# A minibinder against a family 28 glycosyl transferase domain

The surface this binder covers is largely helical, with exposed aromatic and aliphatic side chains, scattered charges and an adjoining loop. It belongs to a glycosyl transferase family 28 C-terminal domain-containing protein from Propionibacteriaceae. The binder has 65 residues in three helices.

Target sequence: MRTDIVCTIGTDHHQFGRLLDWLDDWLEAHPQYRATTLVQHGQSRPSRLARNQSFMPWAELVEMMANCQVVITHAGPASLFEARAAGHLPICVPRDPGLEEIVDAHQQRFARLLARDELVALCENRADFEAALNRFVTDPASQVVEYDQNRVARTVANLDTIMAEFAAKRTRRRR

Starting design: MKEIIKILIKYAKKKAKKFEKRGNKDQASLLKENIDYLEFLLKTGMIPSQLFEVVKVIEDIIKSE

Binder helix 1 lies against target Ile162, Met163 and Phe166. Helix 2 runs from target His106 and Phe110 toward Pro77 and Phe81, while helix 3 spans target Phe81 and the stretch around Thr155. All structures and binding effects described here are computed predictions, not experimental measurements. Each trial modifies the working design, meaning the best design so far, and every replacement is in the binder.

## Trial 1

Relative to the starting design, Ile4→Glu + Tyr11→Leu + Lys56→Glu greatly weakens the predicted association. Originally, Ile4 rests on target Met163, Tyr11 rests on target Phe166, and Lys56 sits near the similarly charged target Arg151. The variant cannot be placed reliably. Lost helix 1 packing may outweigh any relief of repulsion, and the starting design stays.

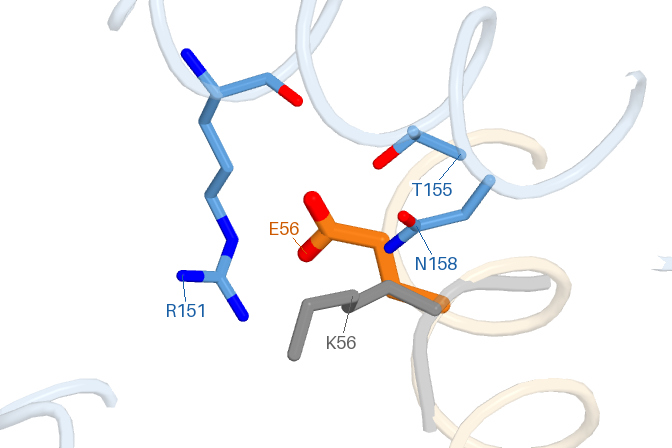
Lys56→Glu overlaid on the earlier pose near target Arg151, Thr155 and Asn158, with the old side chain gray, the new orange and target residues blue. The close-ups each come from a single predicted structure, whose polar contacts are dashed; the text follows the consensus of the predictions, so the two can differ.

## Trial 2

Introduced into the binder, Asp26→Ser + Glu59→Arg + Asp60→Tyr severely compromises predicted affinity. Ser26 lacks the aspartate's hydrogen bond to the target Ala105 backbone, and Arg59 lacks the glutamate's bond to target Asn158. Tyr60 keeps the contact with target Leu113. The missing bonds, along with lost packing on target Arg109, plausibly contribute.

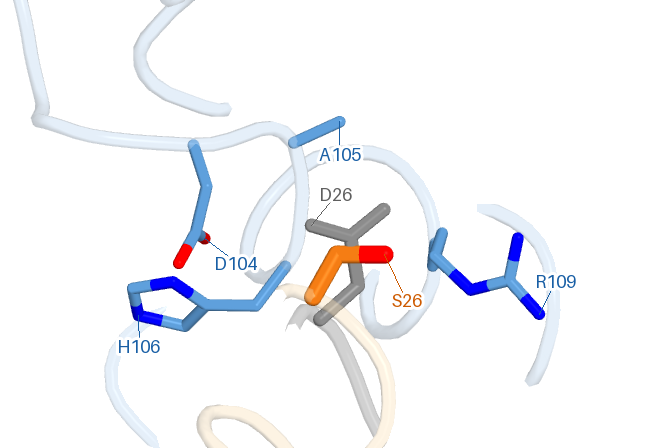
Asp26→Ser beside target Asp104, Ala105, His106 and Arg109.

## Trial 3

With Lys25→Arg + Ser29→Asp + Gln50→Arg, the modelled complex seems far more loosely bound. Beforehand, Lys25 only grazes target Asp104, Ser29 hydrogen-bonds to it, and Gln50 bonds to target Glu82 while touching Phe81 and Ala85. No dependable arrangement emerges afterward, so repulsion from Asp29 and crowding by Arg50 are only possibilities.

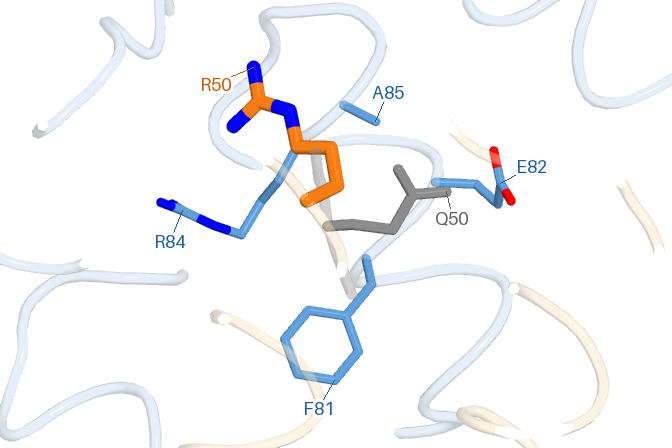
Gln50→Arg overlaid on the earlier pose, with target Phe81, Glu82, Arg84 and Ala85.

## Trial 4

The predicted effect of Asp26→Gly + Tyr37→Trp + Val57→Ile, judged against the working design, is a large reduction in binding. Asp26 normally holds the target's Ala105 backbone, Tyr37 covers target Pro77, Ala78 and Phe81 while hydrogen-bonding to Glu82, and Val57 meets target Phe81 and Phe110. The new contacts are uncertain. Glycine may loosen helix 2, and the larger side chains may not fit.

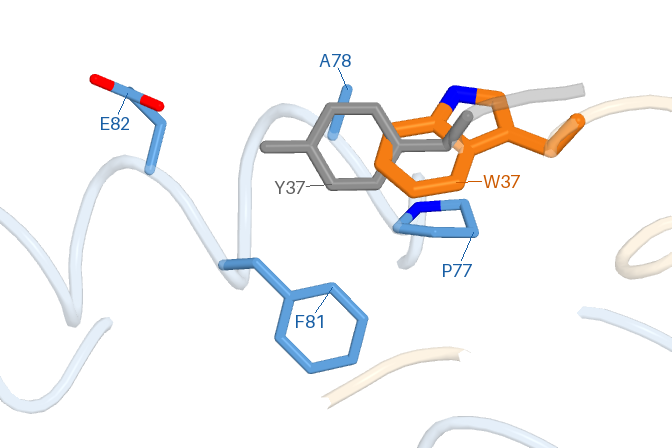
Tyr37→Trp with target Pro77, Ala78, Phe81 and Glu82.

## Trial 5

Relative to the working design, Leu30→Lys + Val54→Leu + Glu59→Arg sharply weakens the computed association. The original residues contact target Arg109 and Phe110 (Leu30), Phe81 (Val54), and Asn158 and Ile162 (Glu59). Lysine beside target Arg109 could be repulsive, but the variant has no trustworthy placement in which to check this.

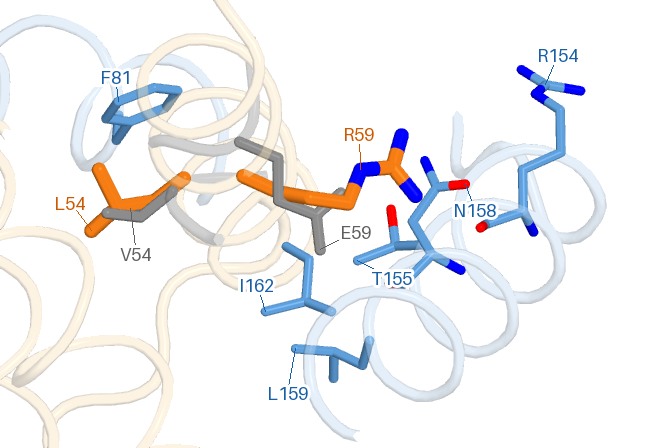
Glu59→Arg and Val54→Leu overlaid on the earlier pose, near target Phe81, Thr155, Asn158 and Ile162.

## Trial 6

Introducing Tyr37→Phe + Asp60→Ser gives a much lower predicted affinity. Phenylalanine keeps the ring but lacks the hydroxyl that lets tyrosine bond to target Glu82. Serine shortens a side chain touching target Leu113 and removes a negative charge near target Asp117. The hydroxyl is a reasonable suspect, although the bound geometry is unresolved.

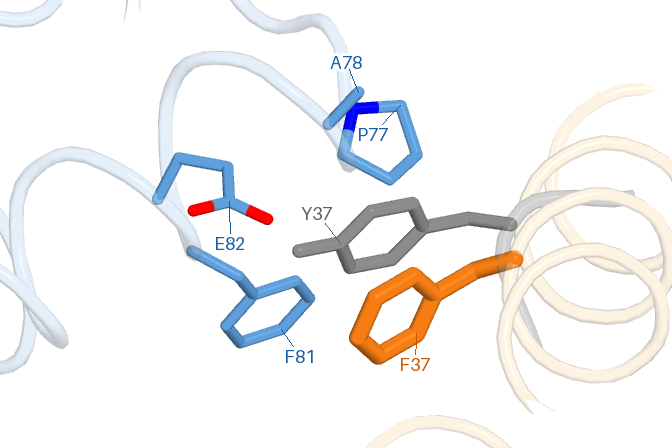
Tyr37→Phe overlaid on the earlier pose, with target Pro77, Ala78, Phe81 and Glu82.

## Trial 7

With Glu33→Gln + Asn34→Thr, the complex is predicted to be much more loosely bound. Both original residues touch target Pro77, and neither new one does. Gln33 bonds to the target His106 backbone, and binder Asp26 trades its bond to target Ala105 for a salt bridge with Arg109. Helix 2 may be seated less well despite the added contacts.

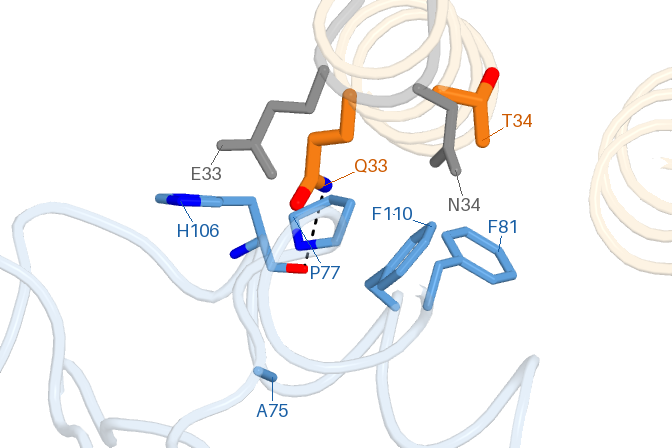
Glu33→Gln and Asn34→Thr near target Pro77, His106 and Phe110.

## Trial 8

The effect of Tyr11→His + Gln27→Thr + Leu30→Arg on computed binding is a steep reduction. Tyr11 previously meets target Phe166, while Gln27 and Leu30 both lean on target Arg109. The variant's position is unclear. As in trial 5, a positive charge at binder position 30 may be unwelcome, but neither trial isolates it.

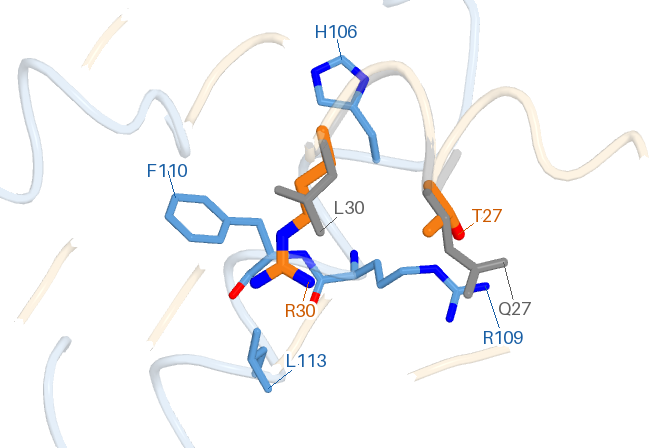
Leu30→Arg and Gln27→Thr overlaid on the earlier pose, with target His106, Arg109, Phe110 and Leu113.

## Trial 9

Relative to the working design, Ile4→Lys + Glu59→Gln strengthens the predicted association. Where Ile4 touches target Met163, Lys4 lies against target Leu159 and forms a salt bridge with Asp160. Lysine's hydrocarbon stem and charged tip suit such a mixed patch. Gln59 still touches target Asn158 and Ile162, but its hydrogen bond moves from Asn158 to the Thr155 backbone. Either replacement could supply the gain, and both are carried forward.

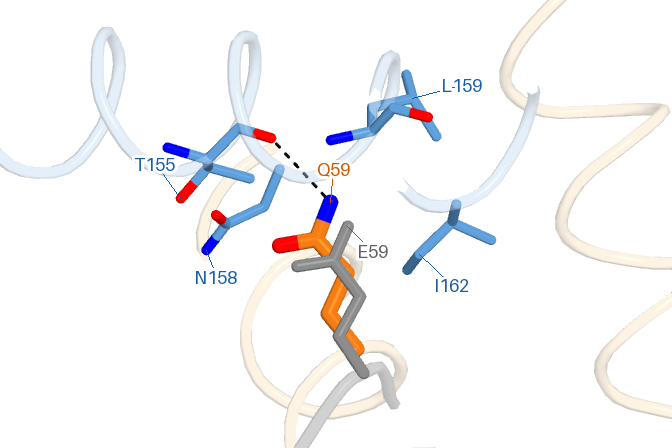
Glu59→Gln among target Thr155, Asn158, Leu159 and Ile162.

## Trial 10

Introduced into this working design, Leu30→Ile + Tyr37→Phe badly compromises expected affinity. The variant finds no convincing position on the target. Isoleucine preserves the hydrophobic character that Leu30 offers target Arg109 and Phe110, whereas phenylalanine again cannot bond to target Glu82. Suspicion of the missing hydroxyl grows, and the pair is dropped.

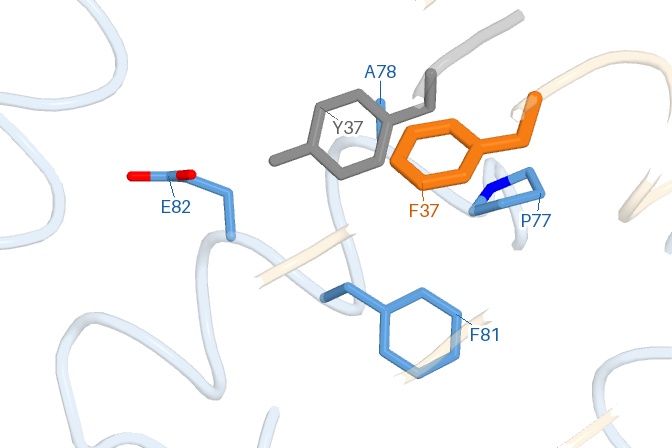
Tyr37→Phe beside target Pro77, Ala78, Phe81 and Glu82.

## Trial 11

With Asp26→Glu + Glu53→Met + Asp60→Glu, the modelled complex seems far less tightly bound. Glu26 keeps the bond to the target Ala105 backbone, and Glu60 reaches target Leu113. Met53 touches target Phe81 and Leu119 but forfeits the salt bridge to Arg84. That loss may matter, as may binder Asn34 leaving target Phe110 and binder Tyr37 leaving target Pro77.

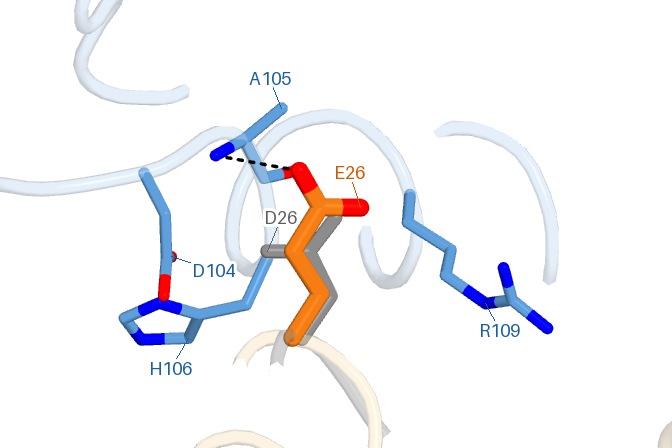
Asp26→Glu with target Asp104, Ala105, His106 and Arg109.

## Trial 12

The predicted effect of Asp26→Glu + Gln59→Met on binding is about neutral. Glu26 adds a salt bridge to target Arg109, while Met59 exchanges a hydrogen bond for broader packing that includes target Thr155 and Leu159. Gains and losses may cancel, and the working design stays. The tolerance of Glu26 here points toward positions 53 or 60 in trial 11.

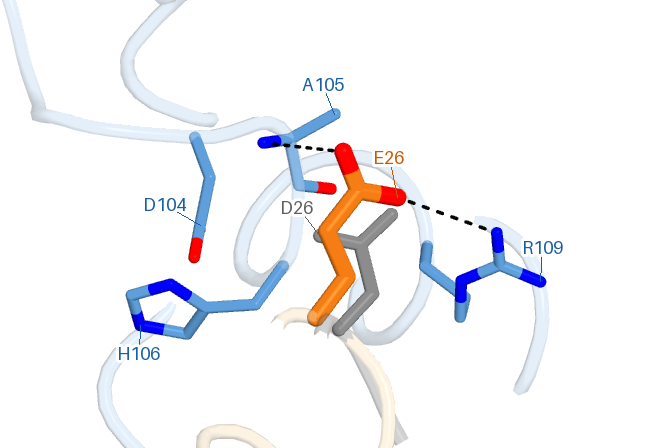
Asp26→Glu near target Asp104, Ala105, His106 and Arg109.

## Trial 13

Relative to the working design, Ser29→Gln + Lys56→Gln leaves the computed association essentially unaltered. Gln29 stays against target His106 but loses serine's bond to Asp104. Gln56 removes a positive charge near target Arg151 and bonds to Thr155. This looks like an even exchange, and neither replacement is kept.

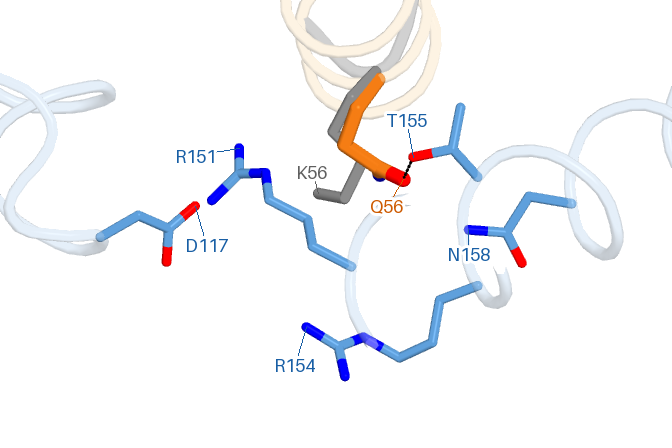
Lys56→Gln with target Asp117, Arg151 and Thr155.

## Trial 14

Introduced into the binder, Lys10→Phe + Leu30→Ile + Phe40→Arg improves predicted affinity. Ile30 retains leucine's contacts with target Arg109 and Phe110 and adds His106, whose backbone also gains a bond from binder Asp26. Position 10 has no consistent target contact before or after, and Arg40 only brushes target Trp58, on which Phe40 rests.

A closer fit around target His106 is a plausible cause, though no replacement is isolated. All three enter the working design. The presence of Ile30 here further implicates Phe37 in trial 10.

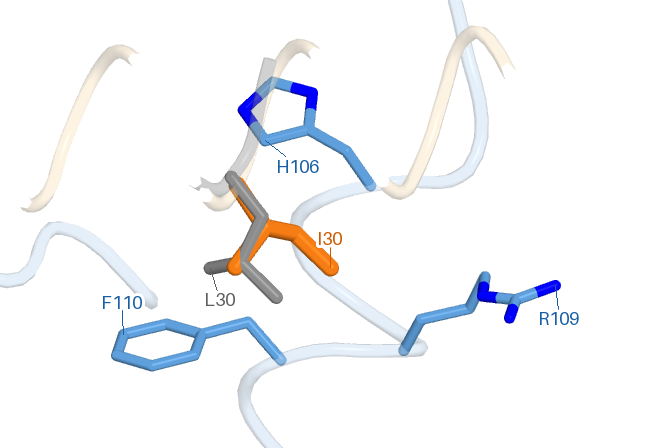
Leu30→Ile against target His106, Arg109 and Phe110.

## Trial 15

With Tyr11→Leu + Asp26→Glu + Asp60→Lys, the modelled complex seems about as tightly bound. Leu11 preserves the contact with target Phe166, while Glu26 and Lys60 gain salt bridges to target Arg109 and Asp117, respectively. Binder Val57 loses target Phe110, however. Exposed salt bridges often yield little because water already solvates both partners well. The working design is unchanged.

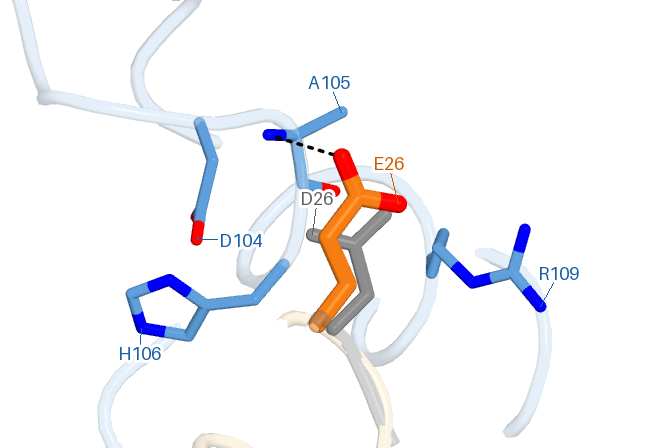
Asp26→Glu alongside target Asp104, Ala105, His106 and Arg109.

## Trial 16

The effect of Ile30→Glu + Glu33→Arg, judged against the working design, is a reduction in predicted binding. Glu30 pairs with target Arg109 but no longer touches His106. Arg33 lacks the glutamate's hydrogen bond to that histidine, and binder Asp26 also lets go of it. The new salt bridge apparently cannot compensate, and the pair is discarded.

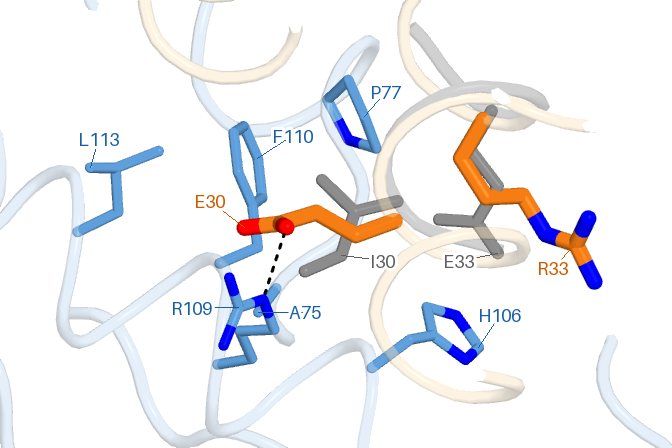
Ile30→Glu and Glu33→Arg near target Pro77, His106, Arg109 and Phe110.

## Trial 17

Relative to the working design, Ser29→Ile + Glu53→Asp makes little difference to the predicted association. Ile29 touches target His106 as serine does, and Asp53 keeps the salt bridge to target Arg84 while adding one to Arg151. Binder Asp26 loses its bonds to the target backbone, which may offset that gain. Neither replacement is adopted.

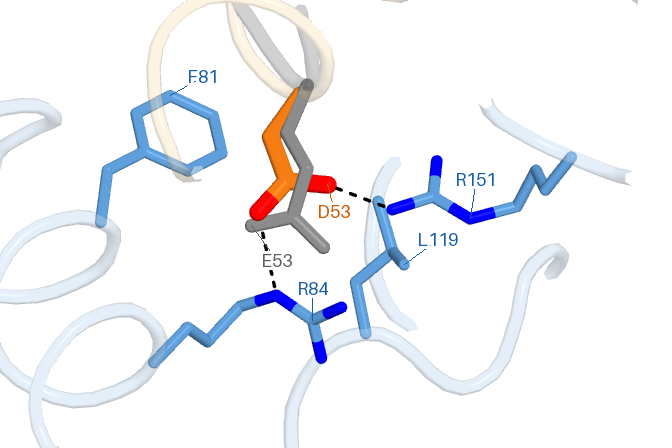
Glu53→Asp among target Phe81, Arg84, Leu119 and Arg151.

## The resulting design

The best design comes from trial 14. It carries Ile4→Lys + Lys10→Phe + Leu30→Ile + Phe40→Arg + Glu59→Gln and is predicted to bind far better than the start.

Final design: MKEKIKILIFYAKKKAKKFEKRGNKDQASILKENIDYLERLLKTGMIPSQLFEVVKVIQDIIKSE

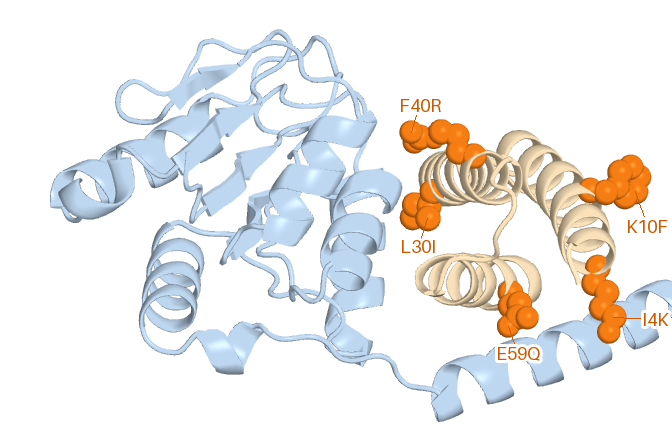
The final complex, with the target pale blue, the binder pale orange and side chains that differ from the start as orange spheres.

## What this target wants from a binder

The predictions favor a closely fitted helix 2. Binder Tyr37 offers a ring to target Pro77 and Phe81 and a hydroxyl to Glu82. Every variant replacing it fares far worse, though always with other replacements present. Position 30 appears to want an aliphatic side chain against target Arg109 and Phe110. Around it, the predictions favor an acidic residue at 26, with Glu33 and Asn34 retained, to engage target Ala105, His106 and Pro77.

On helix 3, Gln50 bonds to target Glu82, Val54 and Val57 cover target Phe81, and Phe52 meets target Val152 and Val156. Either acidic residue at binder position 53 can pair with target Arg84. Along the target helix bearing Thr155 and Asp160, the favored combination is binder Lys4 with uncharged Gln59, and methionine also appears tolerated at 59. Binder Ile7, Leu8 and Tyr11 supply hydrophobic packing nearby.

The predictions argue against charge at binder position 30, arginine at 59, and losing the acid at 53, although each inference rests on combined replacements. They also caution against trading established packing and hydrogen bonds for extra salt bridges.